# Nanobody design against a Chloracidobacterium PatA-like protein

The target is a PatA-like N-terminal domain-containing protein from Chloracidobacterium, possibly a single domain of it. The site combines strands with neighbouring loops and offers aromatic rings, backbone groups and charged side chains.

Target sequence: MATSGNLADLDLLTLTQILCRAGRLAALELVQDEQRGWIYFENGRVVHATLNTLAGEPALLALLRWQAGQFRIMPGFYAPDQTLELSWPELTALVLNLPSGKWNVP

Starting nanobody (VHH): QVQLQESGGGLVQPGGSLRLSCAASGSISSLNNIGWYRQPPGKQREWVATIASSGFLYYADSVKGRFAISRDNAKNTVYLQMNDLKPEDTAVYYCNARWRGGKSWGQGTQVTVSS

Structure prediction before any mutation:
């Protein structure tokens, strides 16, 4: 069953933590204005991401900056490609190594 | 290793229909999921439809209600029935399959919707 929501209500970093910790297989579709992004979770890891011409880590980092938009969680949806292998701690470390002014964190 | 071959593309007028086929070199019943993507002229590849590992069917909003994905395990083939075609459906259509430890993309089939 697909689940939908708004990033204004549940920020993307929190959402990715939930999906990783649940250990579920799912695709996360993200839409903001006319842009569409994807983050894929397999076995508690982020295995692929896309946004426009970006794929892999550049796409993931760009998506993690989003403060608004809609998401749809699609269980059972394997990534079409594999460009990443990031556990939750590795994802968190990646975010924390970026300049603080790039994130809308309270 | 599963190899994929698309077919069924062509030129069609708006409002018309086409059925794409994706023939697999091995059993599709053991694949984790299989689906269709498309690349419109001058644009990025975008997702169209997927049969998930659970058997659940997912569709992009732009094609929901017009396209139907299905499979025939005996023929190791997945289909994309495309109805009420519009010029914005013009693209190269690709089949993708995933299994444990692997993936495969087809070479694509051209669909052109033009009056």
């Amino acid at each position: 069953m697909a689940t939908s929501g708004n990033l204004a209500d549940l920020d993307l970093l929190t959402l990715t933590q939930i999906l990783c910790r649940a250990g579920r297989l799912a695709a996360l579709e993200l839409v903001q204005d006319e842009q569409r992004g994807w983050i894929y979770f397999e076995n508690g890891r982020v295995v692929h991401a896309t946004l426009n011409t970006l794929a892999g880590e550049p796409a993931l980092l760009a998506l993690l900056r989003w403060q608004a938009g809609q998401f749809r969680i699609m269980p059972g949806f394997y990534a079409p490609d594999q460009t990443l292998e990031l556990s939750w701690p590795e994802l968190t470390a990646l975010v924390l190594n970026l300049p603080s002014g790039k994130w809308n964190v309270p | 290793q599963v190899q994929l071959q698309e077919s069924g593309g062509g030129l069609v007028q708006p409002g018309g229909s086409l059925r794409l086929s994706c023939a697999a070199s091995g059993s599709i019943s053991s694949l984790n999921n299989i689906g269709w993507y498309r690349q419109p002229p001058g644009k990025q590849r975008e997702w169209v439809a997927t049969i998930a590992s659970s058997g659940f069917l997912y569709y992009a909003d732009s094609v929901k209600g017009r396209f139907a994905i299905s499979r025939d395990n005996a023929k190791n083939t997945v289909y994309l029935q495309m109805n009420d075609l519009k010029p914005e459906d013009t693209a190269v259509y690709y089949c993708n399959a995933r299994w444990r430890g692997g993936k495969s993309w087809g070479q694509g089939t051209q669909v052109t919707v033009s009056s």

All structures and outcomes here are computed, and none has been confirmed by experiment. Numbering is sequential along each chain, with no antibody scheme, and residues belong to the binder unless marked as the target's.

1. Aspartate in place of Asn33, versus the starting design: a large predicted binding advantage to the starting design. In CDR1, Asn33 rests against target Tyr78 and hydrogen-bonds to its backbone. With aspartate, the nanobody cannot be placed reliably. Aspartate has a similar shape but adds a charge and lacks the amide's hydrogen-bond donor, which may suit this backbone poorly. Asn33 stays.

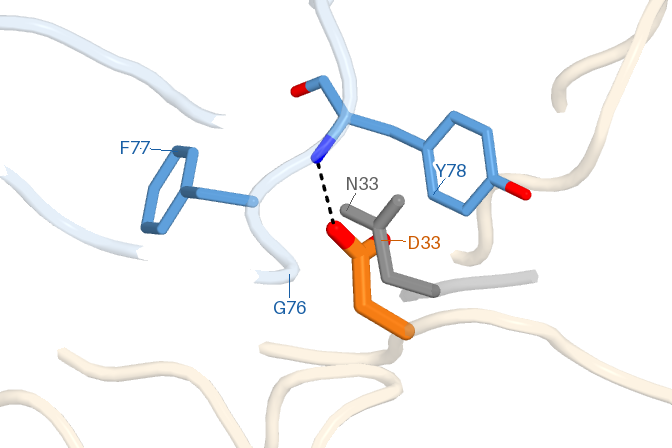
Aspartate (new side chain, orange) in place of Asn33 (old side chain, gray), with target Gly76, Phe77 and Tyr78 in blue. Throughout, dashed lines are the polar contacts of just the one model drawn; the description keeps to bonds found in a majority of the models.

2. Methionine in place of Arg98 is predicted to disfavor complex formation. From CDR3, Arg98 forms a salt bridge with target Glu42, hydrogen-bonds to the backbone of target Ala79 and lies against target Tyr78, Ala79, Pro80 and Gln82. Methionine keeps only the packing against target Ala79 and Pro80, and Asn96 and Trp105 lose hydrogen bonds too. Despite new contacts from Asn33 and Lys103, a nonpolar chain seems a poor substitute for arginine's charged tip. The swap is dropped.

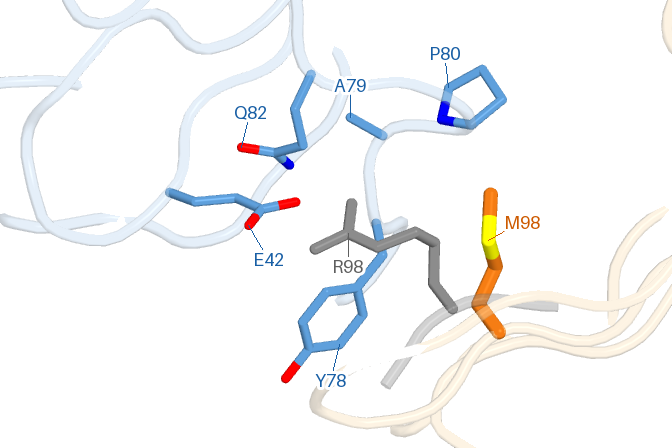
Methionine in place of Arg98, with target Glu42, Tyr78, Ala79, Pro80 and Gln82.

3. Against the best design so far, leucine in place of Asn96 ties on predicted binding. Asn96, in CDR3, touches target Pro80 and hydrogen-bonds to its backbone. Leucine keeps the touch without the bond, while Asn33 moves its hydrogen bond from the backbone of target Tyr78 to that of target Gly76. Nonpolar contact with the proline ring may make up for the missing bond. With nothing gained overall, Asn96 stays.

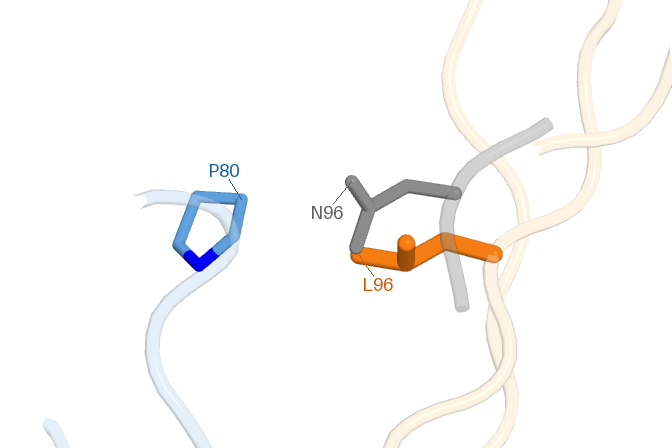
Leucine in place of Asn96, beside target Pro80.

4. The variant with leucine in place of Asn32 and threonine in place of Tyr58 is predicted to bind far less tightly than the best design so far. Asn32 in CDR1 meets target Tyr78, while Tyr58 in CDR2 covers target Met74 and Phe77 and hydrogen-bonds to the backbone of target Pro75. The variant has no dependable placement. Threonine may lack the reach of the tyrosine ring, but the two effects cannot be separated. Neither swap is kept.

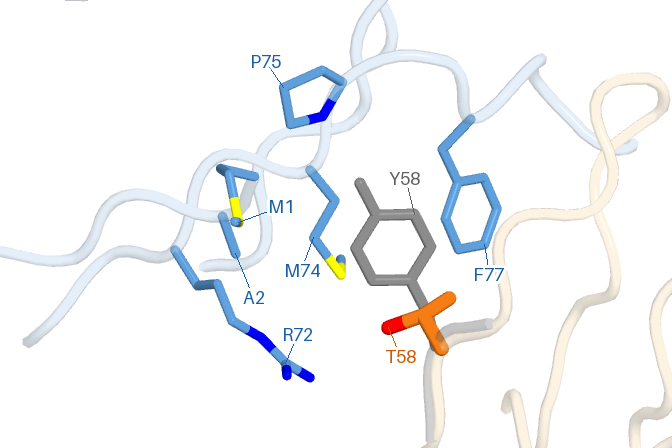
Threonine in place of Tyr58, laid onto the earlier design's pose near target Met74, Pro75 and Phe77.

5. Asparagine in place of Tyr59 and serine in place of Arg98, versus the best design so far: the predicted advantage lies with the existing design. Position 59 in CDR2 still bonds to target Arg72 through its own backbone. Ser98 retains a hydrogen bond to the backbone of target Ala79 but loses arginine's packing and its salt bridge to target Glu42. That loss is a plausible cause, in line with step 2, though Asn59 may contribute. Both swaps are dropped.

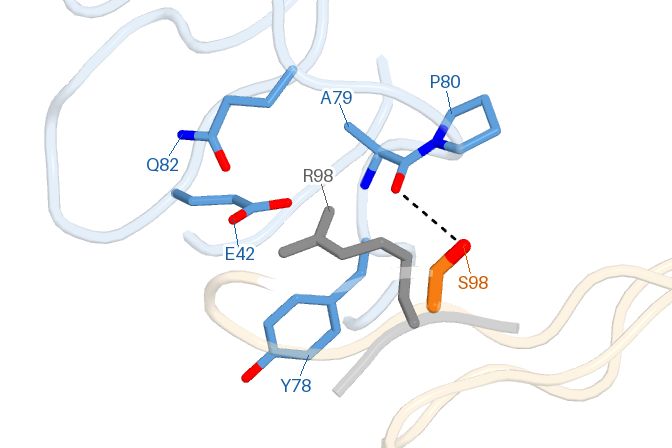
Serine in place of Arg98, with target Glu42, Tyr78, Ala79, Pro80 and Gln82.

6. Valine in place of Asn32, with histidine in place of Lys103, is expected to strongly disfavor complex formation. Val32 still meets target Tyr78. In CDR3, His103 trades lysine's salt bridge to target Asp81 for a hydrogen bond and lies against target Pro80 and Asp81. Arg98 also loses some packing, and Trp105 its hydrogen bond. A mostly neutral histidine may be a weaker partner for aspartate, although the valine could share the blame. Neither is retained.

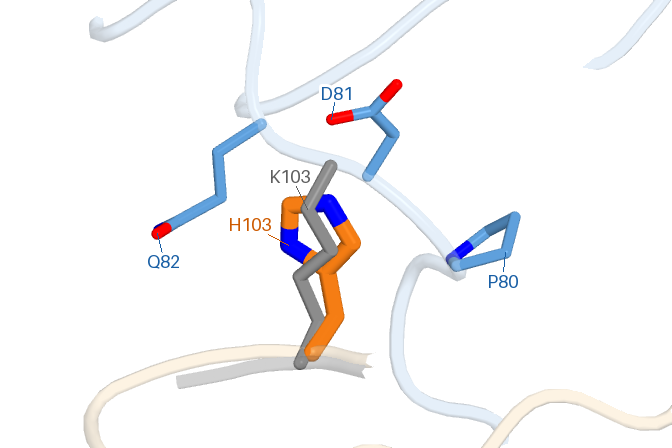
Histidine in place of Lys103, with target Pro80, Asp81 and Gln82.

7. Against the best design so far, arginine in place of Asn32 wins on predicted binding. Both side chains lie against target Tyr78 and no new partner appears, so the contacts alone do not explain the gain. Arginine's long chain and flat, charged end may cover the aromatic ring better. Arg32 is carried forward.

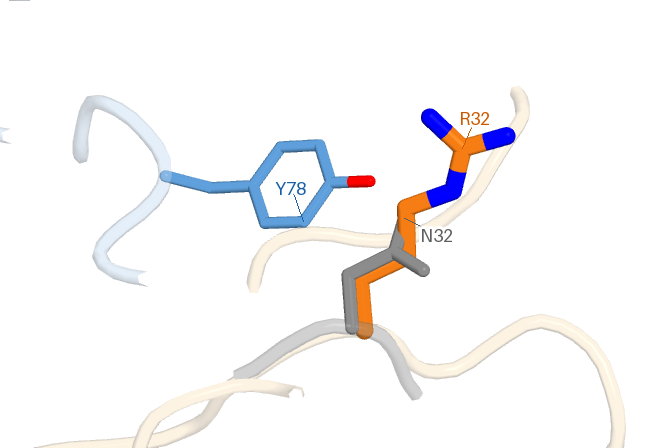
Arginine in place of Asn32, beside target Tyr78.

8. With leucine in place of Asn33 and threonine in place of Ser54, the nanobody is predicted to bind much less tightly than the best design so far. Beforehand, Asn33 sits against target Tyr78, and Ser54 in CDR2 only grazes target Pro75. Afterwards, no trustworthy arrangement emerges. Step 1 makes the loss of Asn33 the likelier cause, without proving it. The pair is set aside.

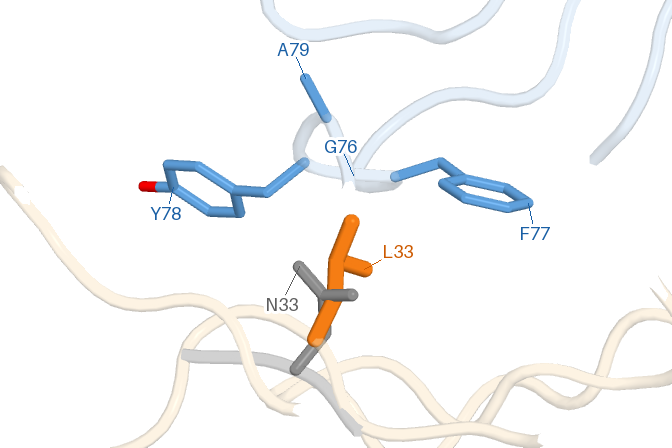
Leucine in place of Asn33, laid onto the earlier design's pose beside target Gly76 to Ala79.

9. Leucine in place of Phe56 and methionine in place of Tyr58, versus the best design so far: a large predicted advantage to the existing design. Phe56 merely brushes target Met1, whereas Tyr58 engages target Met74, Pro75 and Phe77. The variant's position on the target is uncertain. Both swaps remove a CDR2 ring, and the tyrosine's broader contact suggests that it is the greater loss. Both rings stay.

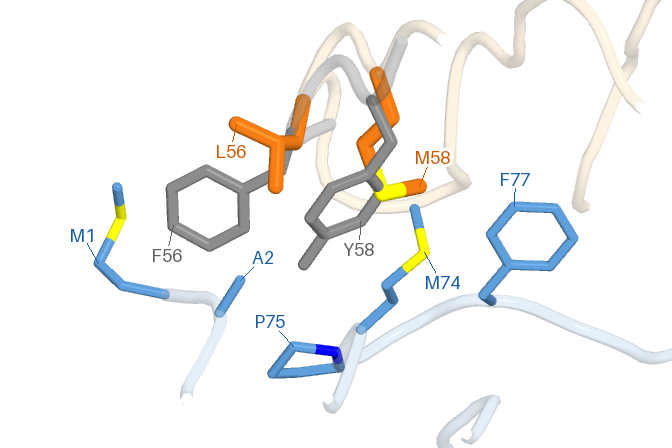
Methionine in place of Tyr58 and leucine in place of Phe56, with target Met1, Met74, Pro75 and Phe77.

10. Alanine in place of Ser53, with tyrosine in place of Arg98, is predicted to weigh heavily against complex formation. In CDR2, Ala53 keeps the backbone-to-backbone bond with target Gly76 and the contact with target Tyr78, but loses serine's side-chain hydrogen bond. Tyr98 only skims target Tyr78 and Ala79 and forms no salt bridge, while Tyr37 and Asn96 come away from target Pro80. A rigid, neutral ring probably cannot follow arginine's path, though its effect is not isolated. Neither swap is kept.

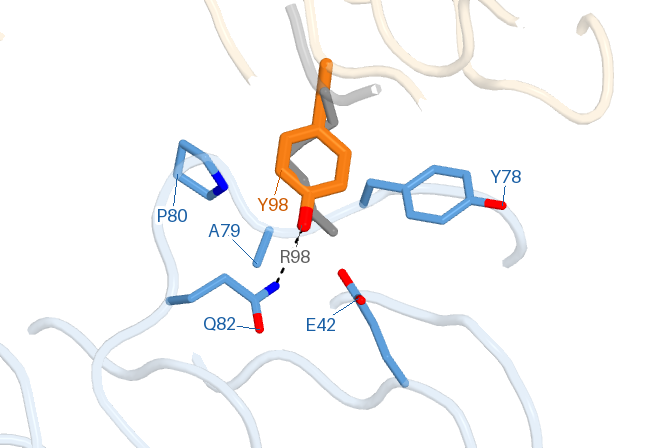
Tyrosine in place of Arg98, with target Glu42, Tyr78, Ala79, Pro80 and Gln82.

11. Against the best design so far, phenylalanine in place of Tyr59 with serine in place of Gly102 loses by a wide margin on predicted binding. Position 59 keeps its backbone bond to target Arg72, and position 102 in CDR3 has no consistent target contact before or after. Only the contact between Arg98 and target Gln82 disappears, which hardly explains so large a drop. Glycine may permit a loop shape that serine resists. Both swaps are dropped.

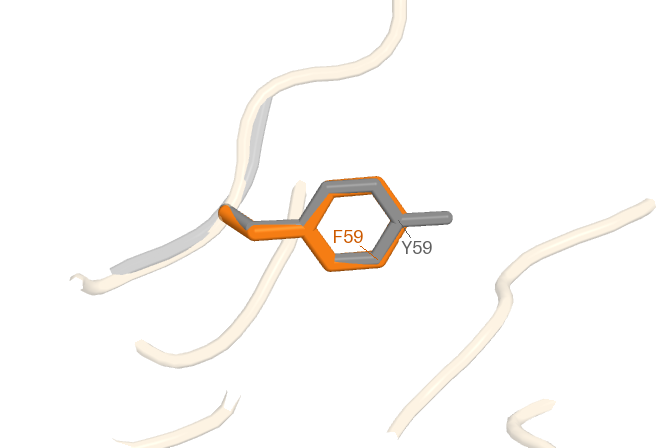
Phenylalanine in place of Tyr59, with no target residue close enough to be drawn.

12. The variant with lysine in place of Asn96 is expected to bind far less tightly than the best design so far. Like asparagine, lysine touches target Pro80 and bonds to its backbone. However, framework Tyr37 and Trp105 lose contact with that proline, and Trp105 loses its hydrogen bond to target Asp81. Since leucine is tolerated here, lysine's extra length or charge may be what disturbs these neighbours. Asn96 stays.

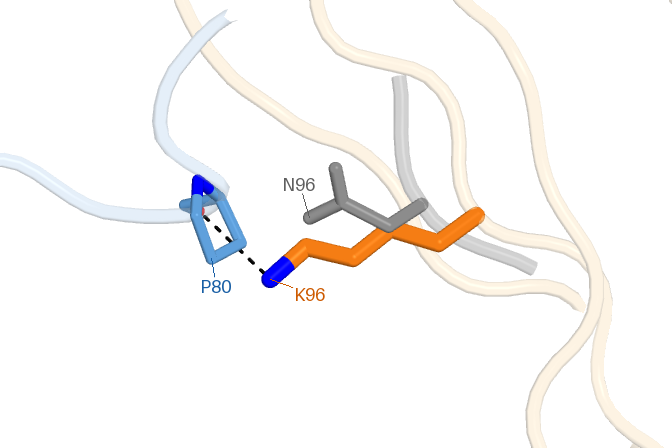
Lysine in place of Asn96, beside target Pro80.

13. Tryptophan in place of Arg32 and aspartate in place of Arg98, versus the best design so far: the existing design holds a large predicted advantage. The arginines supply contact with target Tyr78 and, from position 98, the salt bridge to target Glu42. The variant yields no reliable complex. Aspartate could repel that glutamate, and tryptophan's bulk may add a separate cost. Both arginines remain.

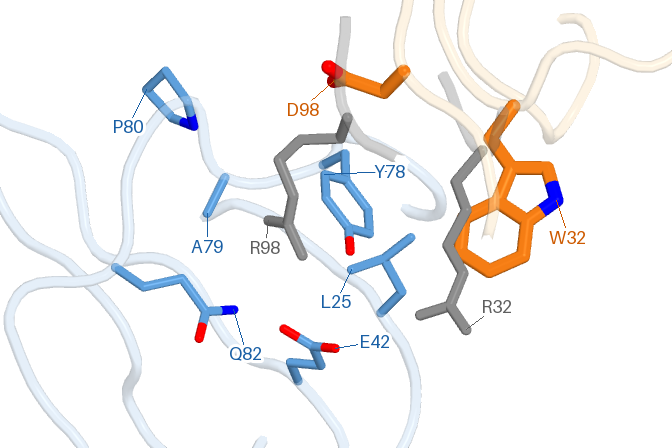
Aspartate in place of Arg98 and tryptophan in place of Arg32, with target Glu42, Tyr78, Ala79 and Pro80.

14. Serine in place of Thr50, with valine in place of Ala52, is predicted to favor complex formation. Both sit in CDR2. Ser50 keeps threonine's contact with target Phe77, and Val52 reaches that ring as well as target Gly76, which alanine already touches. Asn33 also gains contact with target Phe77, while Ser53 gives up its hydrogen bonds to target Gly76 and its contact with target Tyr78. Fuller enclosure of the nonpolar ring may outweigh those losses, though neither swap can be credited alone. Both are carried forward with Arg32.

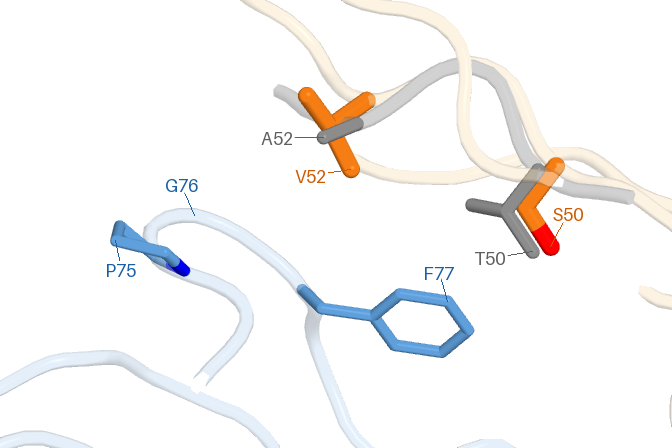
Valine in place of Ala52 and serine in place of Thr50, with target Pro75, Gly76 and Phe77.

15. Against the best design so far, phenylalanine in place of Tyr58 with threonine in place of Tyr59 loses on predicted binding. Phe58 still covers target Met74 and Phe77 but has no hydroxyl to bond to the backbone of target Pro75. Thr59 loses the backbone bond to target Arg72 and scarcely reaches it, and Asn33 leaves target Phe77. Either missing hydrogen bond could account for the decline. Both tyrosines stay.

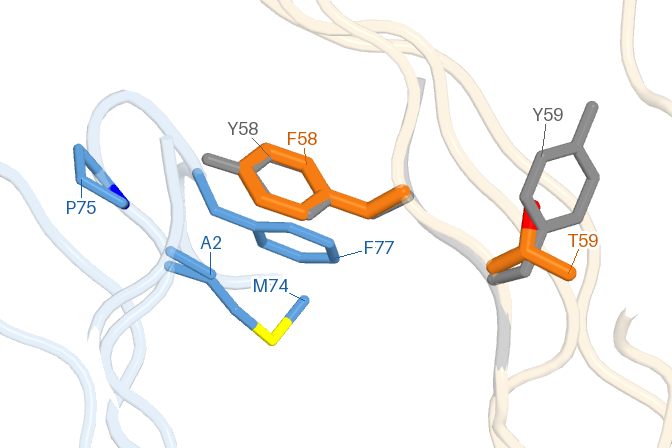
Phenylalanine in place of Tyr58 and threonine in place of Tyr59, with target Met74, Pro75 and Phe77.

16. With methionine in place of Ser50, the nanobody is predicted to bind much less tightly than the best design so far. Methionine still touches target Phe77, but Asn33 and Val52 no longer do. Asn96 also loses its hydrogen bond, although Asn33 and Lys103 gain bonds to the target backbone. The longer side chain probably crowds its neighbours away from the ring. Ser50 stays.

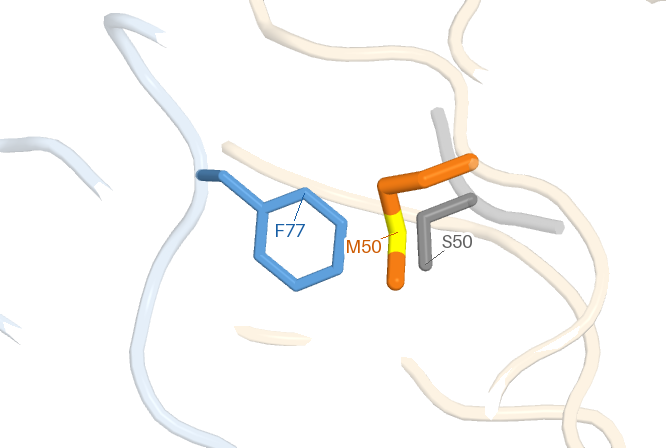
Methionine in place of Ser50, beside target Phe77.

17. Lysine in place of Arg32 and valine in place of Asn33, versus the best design so far: predicted binding strongly favors the existing design. Arg32 lies against target Tyr78, while Asn33 touches target Phe77 and Tyr78 and bonds to the latter's backbone. The variant cannot be positioned with confidence. Lysine preserves the charge, but valine removes the amide, which fits the other results at position 33 without clearing the lysine. Neither swap is kept.

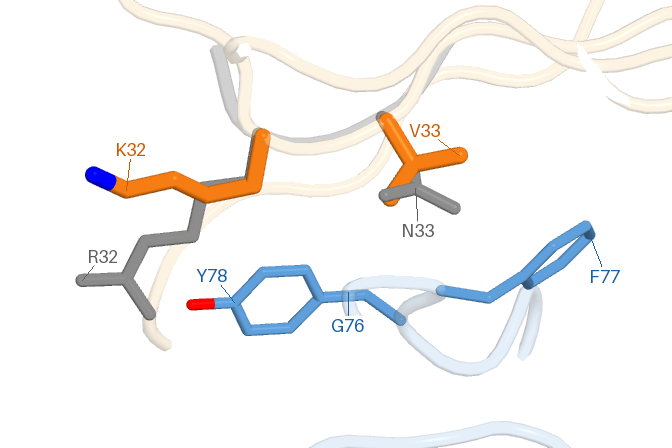
Valine in place of Asn33 and lysine in place of Arg32, laid onto the earlier design's pose near target Gly76, Phe77 and Tyr78.

18. Valine in place of both Arg32 and Ser50 is expected to strongly disfavor complex formation. The valines keep the respective contacts with target Tyr78 and Phe77. However, Val52 loses target Phe77, Gln44 loses target Asn52, and Tyr59 loses its bond to target Arg72. A new salt bridge from Asp61 to target Arg36 apparently does not compensate. Shorter reach at position 32 and crowding at position 50 are both plausible causes. The pair is dropped.

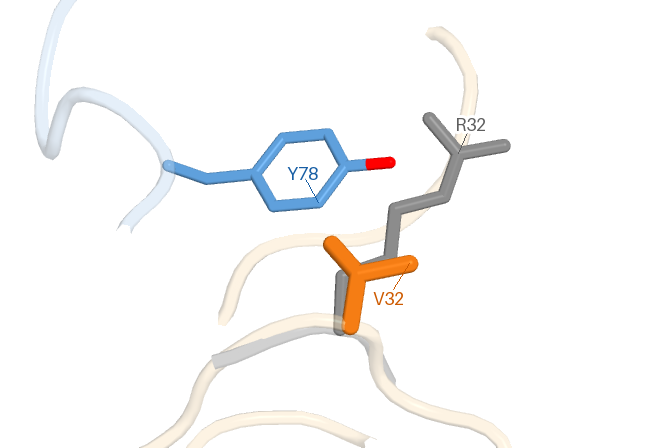
Valine in place of Arg32, beside target Tyr78.

19. Against the best design so far, proline in place of Ser50 with leucine in place of Tyr59 loses heavily on predicted binding. Pro50 still meets target Phe77, but Leu59 loses the bond to target Arg72 and finds no stable partner. The nanobody shifts, gaining contacts through Gln44 and Arg45 while Arg32 and Asn33 lose contacts at target Phe77 and Tyr78. Proline may distort the binder's strand, though the shift cannot be assigned to one swap. Neither is retained.

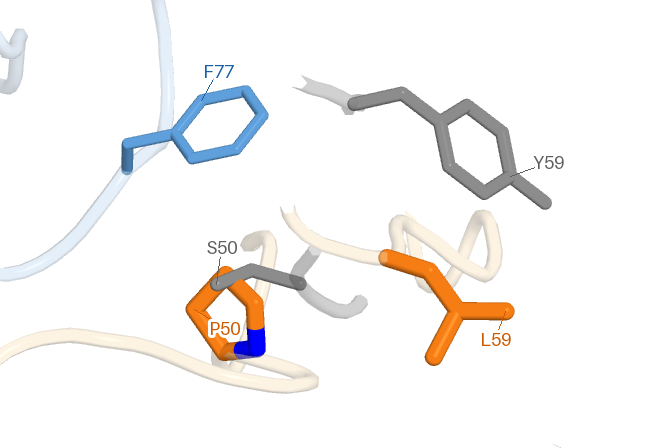
Proline in place of Ser50 and leucine in place of Tyr59, with target Phe77.

The best design overall comes from step 14, with arginine in place of Asn32, serine in place of Thr50 and valine in place of Ala52. Its predicted binding is far better than the starting design's, and its interface is modelled with confidence.

Final sequence: QVQLQESGGGLVQPGGSLRLSCAASGSISSLRNIGWYRQPPGKQREWVASIVSSGFLYYADSVKGRFAISRDNAKNTVYLQMNDLKPEDTAVYYCNARWRGGKSWGQGTQVTVSS

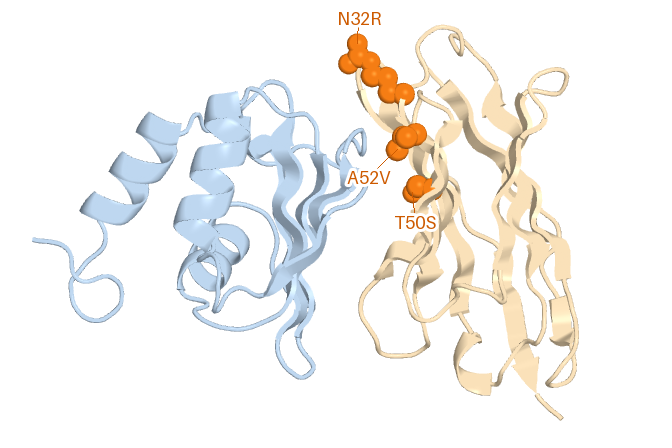
The whole final complex, with the target pale blue, the binder pale orange and the changed side chains Arg32, Ser50 and Val52 as orange spheres.

The predictions favor a binder that wraps the target's stretch from Met74 to Gln82. Around target Phe77, they favor aromatic Trp47 and Tyr58, with a small serine at position 50 paired with a compact, nonpolar valine at 52. At target Tyr78, they favor arginine at 32 and asparagine at 33. The Asn33 amide and Tyr58 hydroxyl bond to the target backbone, and every variant lacking either fares worse, although most carry a second swap. Tyr59 also seems worth keeping, but is never changed alone.

Further along, the favored design surrounds target Pro80 with Tyr37, Trp105 and a medium-sized neutral residue at 96, where asparagine and leucine do about equally well. Positive side chains meet the target's acids, with Arg98 at target Glu42 and Lys103 at target Asp81. The predictions argue against a negative charge at 33, bulk at 50, lysine at 96 and replacing Arg98. They also warn against side chains that keep their own contacts while displacing their neighbours from target Phe77 or Pro80.